# Reading a nanobody interface with FliW, mutation by mutation

Our target was the flagellar assembly factor FliW from Bacillaceae: MIIHTKFEETIEVDEKDIIHFEQGLPGFEDEKNFVLIPMEGTPFSTLQSVSTRELAFFTTNPFLFFKEYDFEIIKSVQEYLRIKDVSDVMIQVILTIHEPLEKSTANLQAPLVINYKENLAKQVVLLDTTYGTRHELNESNLMGQEG

The starting nanobody, numbered sequentially along its chain, was: EVQLVESGGGLVQAGGSLRLFCAASGFTVSNANLAWLRQAPGKRREWVADIIIFDLKSYADSVKDRFTISRDNAKNTVSLQMNSLKPEDTAIYFCARRDSVNLAGRDHEVEVYDYWGQGTQVTVSS

A model of the two together, with the target as the first chain:
């Protein structure tokens, strides 16, 4: 299938690579289907809506920037996403990009939990956590080396 | 202090071309989130094109395939090449900068831009 991205790209995606958010995302509950597009040469991706070209999110693997990031995926979410093994799970977090790049922030309170094998996903709002919605990426100094 | 100064506007016949320039001072354009917006007489200011971090570019549907945004890091400028100009492109064109980008929703509203140039007039005659 052919999709058009927010950034004027036309990409061909296999239907099996479409990630299904059955409940959408908070604030975008009607958006059910997304594709995760890596940005070559960076640790970042865009999560692009299949149906709405103008809707995308910057994301990253939070474990690249936040070495102590940790949370439990509760049993009801595991069952909802049909998770059978920890190797089925991919975690992404939504970013707000700021200038300079190391001041960009990650929403660690609400990770995207993705079953890579079933292509099912949910944005999970963590309860009873000290993680916030705007954690700066500069904690490792890795961003200062990439430019 | 951050400043943006547009130039290159003028009068051009329909079908012609113009190139606008935005000279930046107080910051470097290479990693900045910059945009062109325009305001036609009696109309709201509207987004035209942007170039954001990672050189990601997007364009309003009305100018897609006719306009090209680019940066020149050596001159610390952003430019807008405008081809196949139409009378509907007549407007004051503004260069703008935003400190942060969140892609969700309506992220091209005037309120998201933190710094603005004075504008340059483009007039396209029929």
């Amino acid at each position: 299938m052919i999709i058009h991205t927010k950034f004027e790209e036309t990409i061909e995606v296999d239907e099996k690579d479409i990630i299904h958010f059955e409940q959408g995302l908070p604030g975008f509950e009607d958006e059910k289907n997304f594709v995760l597009i890596p940005m070559e040469g960076t640790p970042f991706s865009t999560l692009q809506s299949v149906s709405t070209r103008e809707l995308a999110f910057f994301t990253t693997n939070p474990f690249l920037f936040f070495k102590e990031y940790d949370f439990e995926i509760i049993k009801s979410v595991q069952e909802y996403l049909r998770i059978k093994d920890v190797s089925d799970v991919m975690i992404q977090v939504i970013l707000t990009i700021h200038e300079p790049l190391e001041k960009s922030t990650a929403n660690l309170q609400a990770p995207l939990v993705i079953n890579y094998k079933e292509n099912l996903a949910k944005q999970v709002v963590l309860l009873d956590t000290t993680y916030g919605t705007r954690h700066e990426l500069n904690e490792s100094n890795l961003m200062g080396q990439e430019g | 202090e951050v400043q943006l100064v547009e130039s290159g506007g003028g009068l051009v016949q329909a079908g012609g071309s113009l190139r606008l320039f935005c000279a930046a001072s107080g910051f470097t354009v290479s990693n900045a989130n910059l945009a062109w917006l325009r305001q036609a007489p009696g109309k709201r200011r509207e987004w035209v094109a942007d170039i954001i971090i990672f050189d990601l570019k997007s364009y309003a549907d009305s100018v897609k395939d006719r306009f090209t945004i680019s940066r020149d890091n050596a001159k610390n400028t952003v430019s807008l090449q405008m081809n196949s100009l139409k009378p509907e492109d007549t407007a004051i064109y503004f260069c703008a900068r935003r400190d942060s980008v969140n892609l969700a929703g309506r992220d091209h509203e005037v309120e998201v831009y933190d710094y603005w140039g004075q504008g340059t007039q483009v007039t396209v005659s029929s």

Every structure and binding outcome here came from computation, and none was measured.

## Trial 1: leucine 56 to phenylalanine

We began in the binder's CDR2, where Leu56 rested against the target's Phe7 and Phe58. With phenylalanine there, the binder's predicted hold on the target loosened. The complex could not be modelled reliably, but a rigid ring may have fitted poorly where leucine sat. The starting design remained the template, meaning the best design so far.

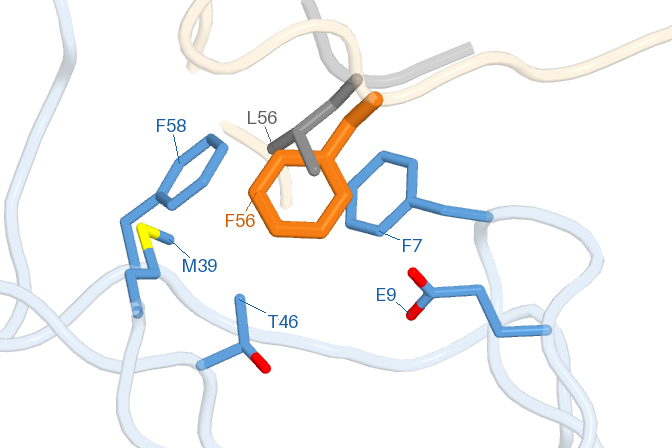
Leucine 56 to phenylalanine, with the old side chain gray, the new one orange, and target Phe7, Glu9, Met39, Thr46 and Phe58 blue. In every panel, a dashed line is a polar contact in that particular model; the text follows the consensus of the predictions, so the two can differ.

## Trial 2: lysine 57 to threonine

Next door, binder Lys57 only grazed the target's Phe7 and Glu8. Changing it to threonine was predicted to be inconsequential, and the template stayed. Threonine brushed the same residues and target Lys6, which suggested that little depended on lysine's length or charge.

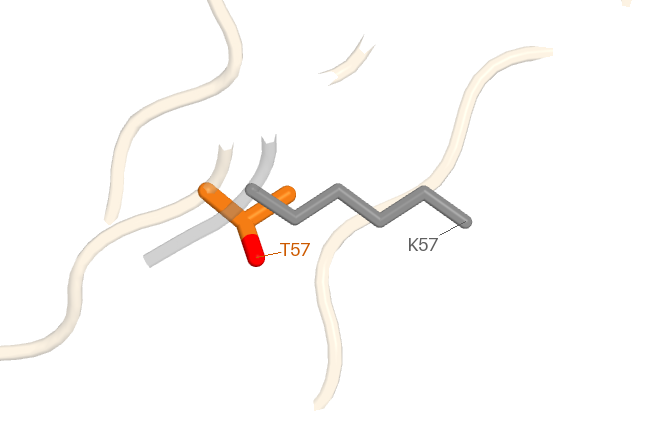
Lysine 57 to threonine, with no target residue near enough to be drawn.

## Trial 3: aspartate 99 to isoleucine

In CDR3, binder Asp99 made a backbone-to-backbone hydrogen bond with the target's Glu99. Following mutation to isoleucine, the complex showed impaired predicted binding, so we kept the template. No trustworthy structure emerged. Perhaps a bulky, wholly nonpolar side chain was unsuited to these polar surroundings.

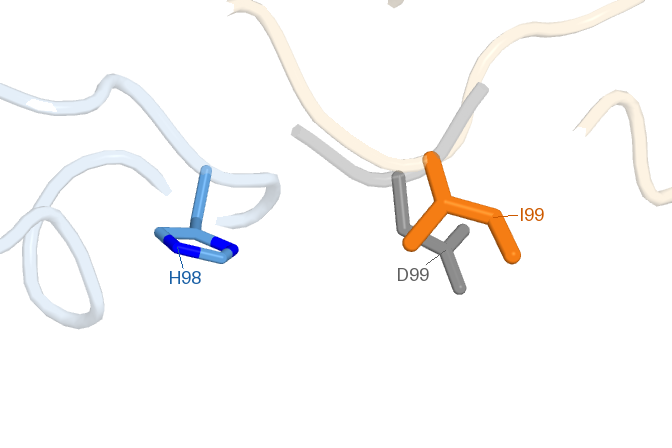
Aspartate 99 to isoleucine, beside target His98.

## Trial 4: asparagine 102 to proline

Further along CDR3, Asn102 lightly touched the target's Thr96. For proline, the computed binding outlook was likely negative, and the template stood. The binder's placement was uncertain, but proline restricts the backbone and removes its amide hydrogen, either of which could have disturbed the loop.

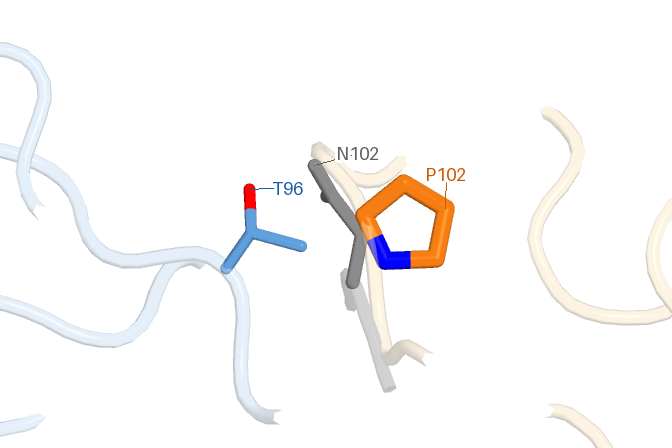
Asparagine 102 to proline, beside target Thr96.

## Trial 5: alanine 32 to asparagine

Over in CDR1, Ala32 just reached the target's Glu99. With asparagine in its place, the modelled grip weakened, and alanine was retained. We had no dependable geometry to inspect, so crowding by the larger, polar side chain was only a guess.

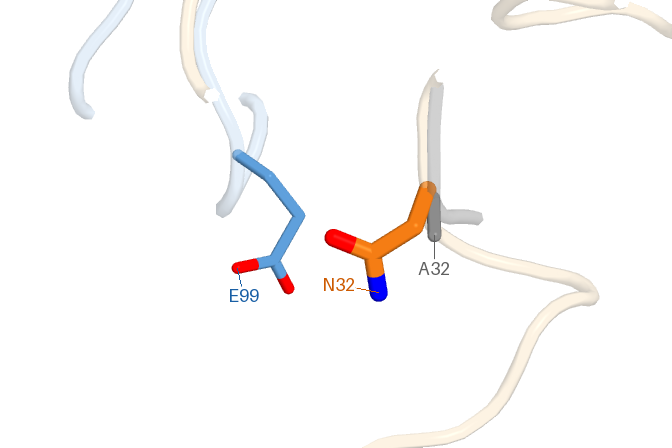
Alanine 32 to asparagine, beside target Glu99.

## Trial 6: leucine 56 to phenylalanine and serine 100 to asparagine

Here two mutations came together. Binder Leu56, against target Phe7 and Phe58, became phenylalanine, while Ser100 in CDR3, against target His98, became asparagine. The predicted verdict was detrimental, and neither was kept. No convincing arrangement was found. The phenylalanine had already fared badly alone and might have been explanation enough, leaving the asparagine's effect unknown.

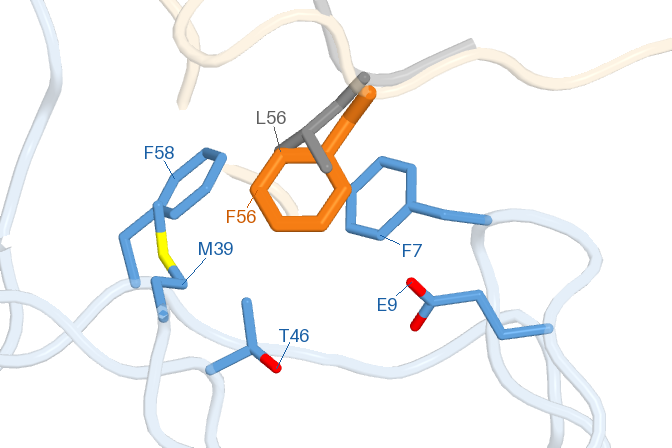
Leucine 56 to phenylalanine, among target Phe7, Glu9, Met39, Thr46 and Phe58.

## Trial 7: asparagine 102 to glutamate

We returned to binder Asn102 and its glancing contact with target Thr96. Following mutation to glutamate, the complex showed improved predicted binding, and this variant became the template. Glutamate also only skimmed Thr96, so the contacts did not explain the gain. Attraction to the target's nearby Arg134 was conceivable, although no salt bridge appeared.

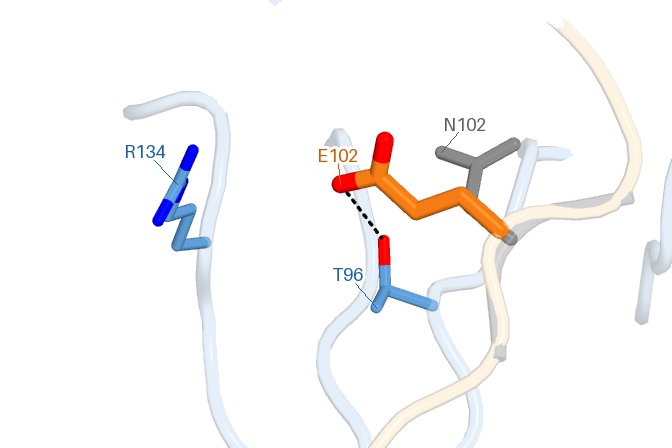
Asparagine 102 to glutamate, with target Thr96 and Arg134.

## Trial 8: aspartate 99 to threonine

In the new template, binder Asp99 bonded through its backbone to target Glu99, with their negative charges close together. For threonine, the computed outlook was likely neutral, and aspartate stayed. The backbone bond survived and the like-charge pairing disappeared. Apparently that repulsion had cost little, and a small polar residue could serve equally well.

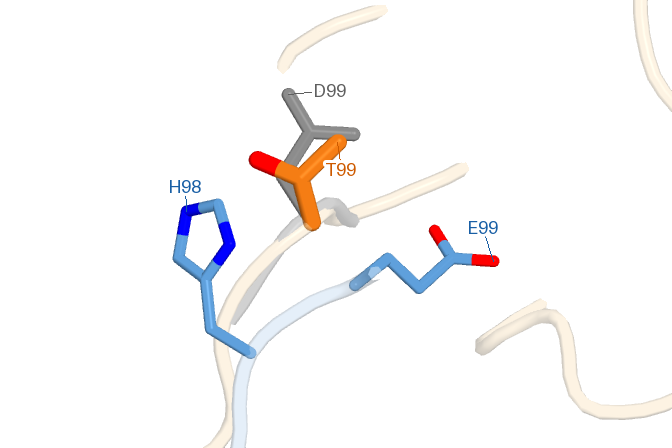
Aspartate 99 to threonine, with target His98 and Glu99.

## Trial 9: alanine 104 to isoleucine

Ala104, in CDR3, sat against the target's Phe28 and Phe57. With isoleucine there, the predicted hold slackened, leaving the template as it was. Isoleucine met the same rings, but binder Tyr59 lost its backbone hydrogen bond to target Glu8. Aromatic neighbours often welcome a larger hydrophobic group, yet here the bulk may have nudged the binder out of position.

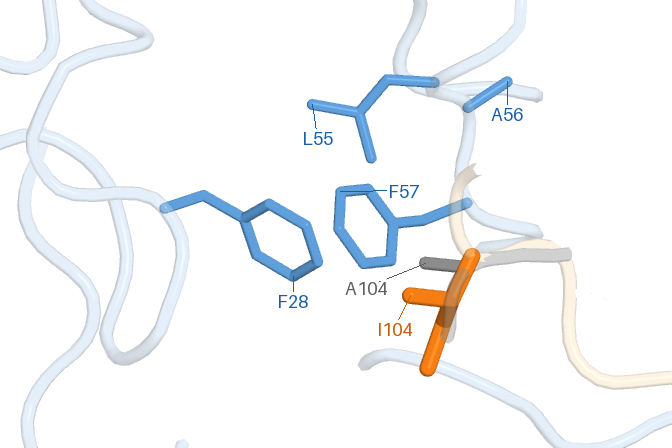
Alanine 104 to isoleucine, among target Phe28, Leu55, Ala56 and Phe57.

## Trial 10: histidine 108 to alanine

His108, also in CDR3, made only faint contact with target Lys6. The alanine variant received a detrimental prediction and was set aside. Alanine had no consistent partner on the target. Binder Asp107 also lost its salt bridge to target Lys6, and binder Tyr59 its backbone bond to target Glu8. The histidine may therefore have supported the loop's shape, an indirect role that is easy to overlook.

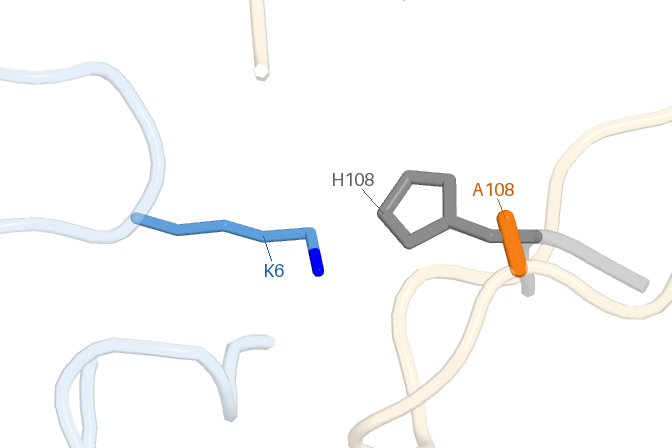
Histidine 108 to alanine, beside target Lys6.

## Trial 11: alanine 104 to valine

Binder Ala104, still against target Phe28 and Phe57, next became valine. Following this mutation, modelled binding was impaired, and the template was unchanged. Valine kept both aromatic contacts, so no missing interaction accounted for the result. Together with isoleucine, it suggested that even modest extra bulk was unwelcome here.

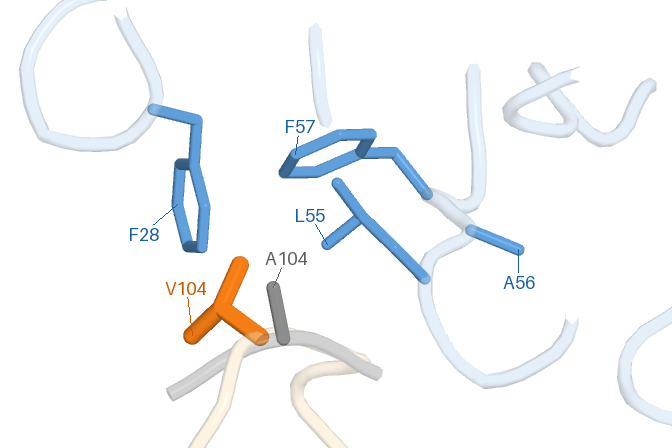
Alanine 104 to valine, among target Phe28, Leu55, Ala56 and Phe57.

## Trial 12: lysine 57 to isoleucine and tyrosine 59 to histidine

Back in CDR2, Lys57 brushed target Lys6, Phe7 and Glu8, while Tyr59 leaned on Glu8 and bonded to it through the backbone. With isoleucine at 57 and histidine at 59, the computed outlook was likely positive, and both entered the template.

Ile57 remained peripheral. His59 preserved tyrosine's contacts and added a hydrogen bond to target Glu8. Meanwhile, binder Lys64 lost its salt bridge to that glutamate, and binder Ile53 its packing against target Leu101. Histidine can donate a hydrogen bond to a carboxylate, which made it a plausible contributor, but neither mutation was tested alone, so the credit belonged to the pair.

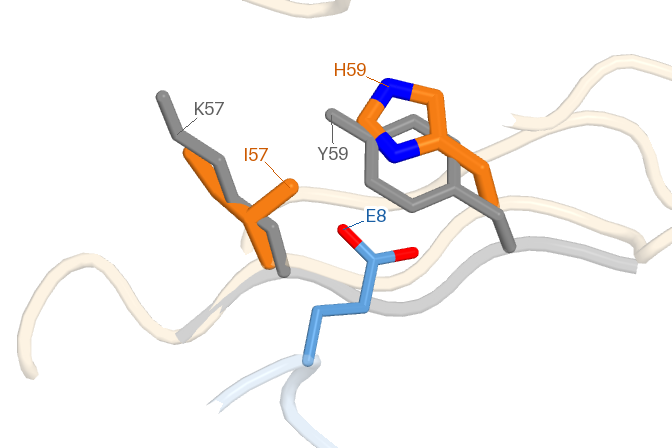
Tyrosine 59 to histidine and lysine 57 to isoleucine, with target Glu8.

## Trial 13: histidine 59 to proline

Binder His59 now engaged target Glu8 through packing and hydrogen bonds. With proline there, the expected hold loosened, so histidine stayed. Proline still lay against Glu8, but the hydrogen bonds vanished, as did the contact of binder Val101 with target Phe58. Binder Ile53 and Leu56 gained packing against target Leu101 and Met39, respectively. Proline cannot donate a hydrogen bond, and the extra packing probably could not make up for that.

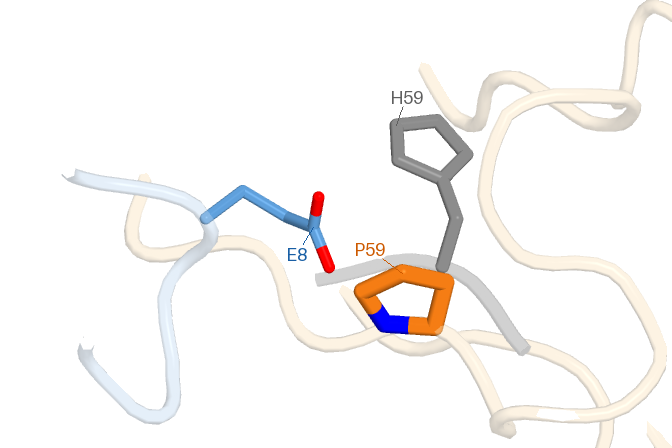
Histidine 59 to proline, beside target Glu8.

## Trial 14: alanine 104 to glycine

This mutation removed the methyl group of binder Ala104, the residue lying against target Phe28 and Phe57. The predicted verdict was beneficial, and glycine joined the template. The aromatic contacts gave way to a backbone-to-backbone hydrogen bond with target Ala56, and binder Glu102 settled against target Thr96. Glycine's small size and flexibility probably let the loop approach closely enough for the backbones to pair.

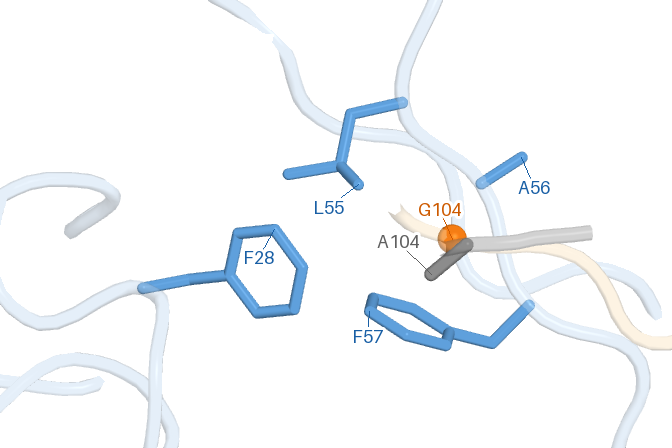
Alanine 104 to glycine, among target Phe28, Leu55, Ala56 and Phe57.

## Trial 15: leucine 103 to phenylalanine

Binder Leu103 nestled among the target's Lys6, Phe7, Ala56, Phe57 and Phe58. Following mutation to phenylalanine, the complex showed severely impaired predicted binding, and we kept leucine. The ring lost contact with Phe57 while still touching the others. So large a penalty suggested a pocket selective for shape, where a broad, flat ring could not replace a branched chain.

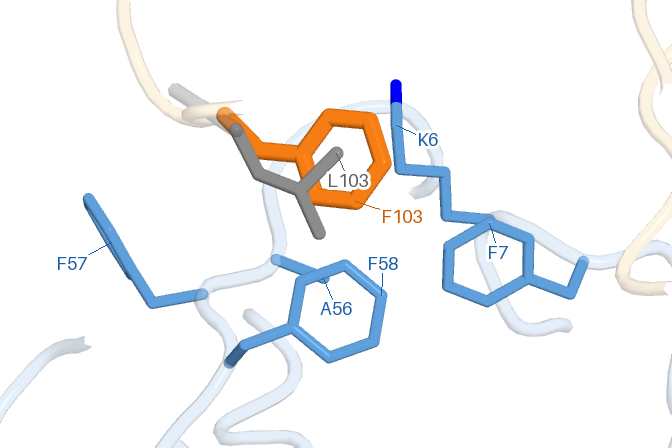
Leucine 103 to phenylalanine, among target Lys6, Phe7, Ala56, Phe57 and Phe58.

## Trial 16: serine 100 to threonine

Binder Ser100 rested on the target's His98. For threonine, the modelled outlook was likely neutral, and the template stood. Threonine kept that packing and added a hydrogen bond to His98. However, binder Val101 and Glu102 lost their packing against target Phe58 and Thr96, respectively, and binder Asp99 came close to the like charge of target Glu99. The gain and the losses may simply have cancelled.

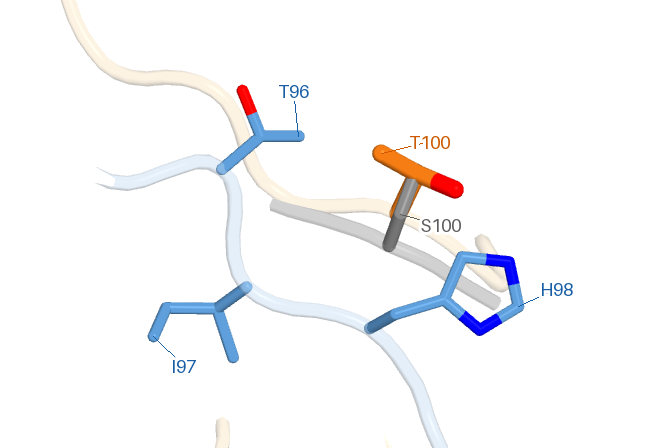
Serine 100 to threonine, with target Thr96, Ile97 and His98.

## Trial 17: aspartate 99 to serine

Binder Asp99 still paired its backbone with that of target Glu99. With serine there, the predicted hold was essentially unchanged, and aspartate remained in the template. Serine made the same bond, as threonine had, supporting the idea that this position worked mainly through its backbone.

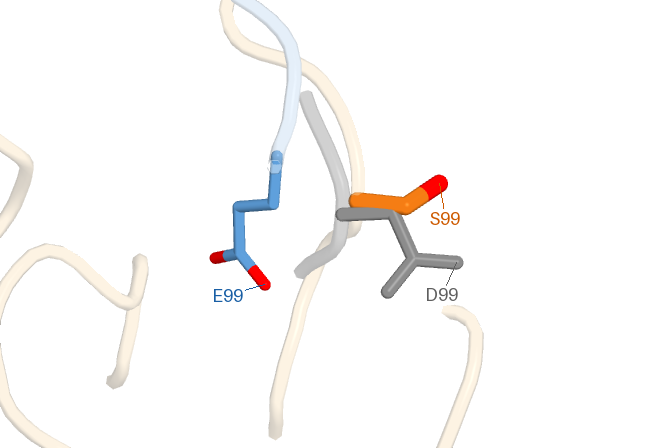
Aspartate 99 to serine, beside target Glu99.

## Trial 18: glutamate 102 to asparagine

Binder Glu102, by now packed against target Thr96, was changed back to asparagine. The computed verdict was detrimental, so glutamate stayed. Asparagine retained the packing and even added a hydrogen bond to Thr96, so again the contacts did not explain the ranking. Both directions of the swap favored glutamate, possibly for its charge.

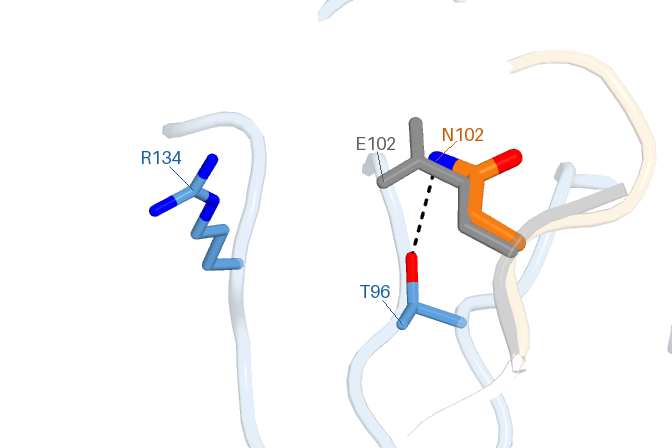
Glutamate 102 to asparagine, with target Thr96 and Arg134.

## The mutations carried forward

The best design overall came from trial 14 and was predicted to bind far better than the start. It carried lysine 57 to isoleucine, tyrosine 59 to histidine, asparagine 102 to glutamate and alanine 104 to glycine.

Its sequence was: EVQLVESGGGLVQAGGSLRLFCAASGFTVSNANLAWLRQAPGKRREWVADIIIFDLISHADSVKDRFTISRDNAKNTVSLQMNSLKPEDTAIYFCARRDSVELGGRDHEVEVYDYWGQGTQVTVSS

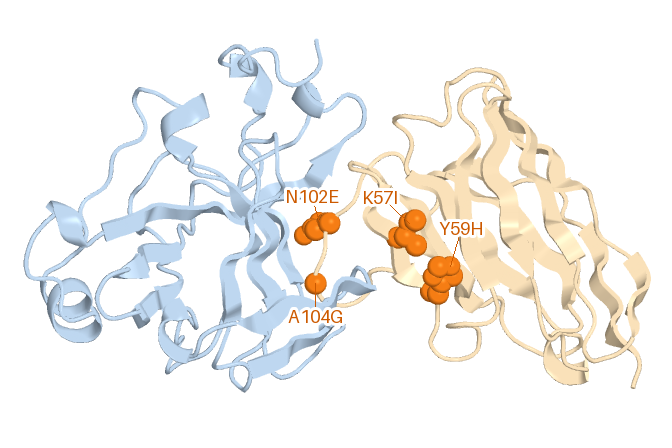
The whole final complex, with the target pale blue, the binder pale orange and the side chains that differ from the start as orange spheres.

## What the predictions favored

So what did FliW want from a binder? In CDR3, the predictions favored close backbone pairing, with binder Asp99, Val101 and Gly104 bonded to target Glu99, Ile97 and Ala56, respectively. They preferred glutamate at 102, leucine in the largely hydrophobic pocket at 103 and glycine at 104, while 99 and 100 accepted small polar side chains.

In CDR2, the modelled interface rested on hydrophobic residues. Ile52 and Leu56 met target Phe7, with Leu56 also reaching Phe58. Ile53 met target Ile97 and Leu101, and Phe54 covered target Met39, Thr42, Phe44 and Leu101. Histidine at 59, bonded to target Glu8, was favored together with isoleucine at 57. Elsewhere, binder Asp61, Arg97 and Asp107 formed salt bridges with target Arg53, Glu99 and Lys6, although these positions, like 52 to 54, were never varied.

The predictions argued against phenylalanine at binder position 56 and especially at 103, proline at 59 or 102, isoleucine at 99, asparagine at 32 and trimming His108 to alanine. They also argued against added bulk at 104, where the best fit came with no side chain at all.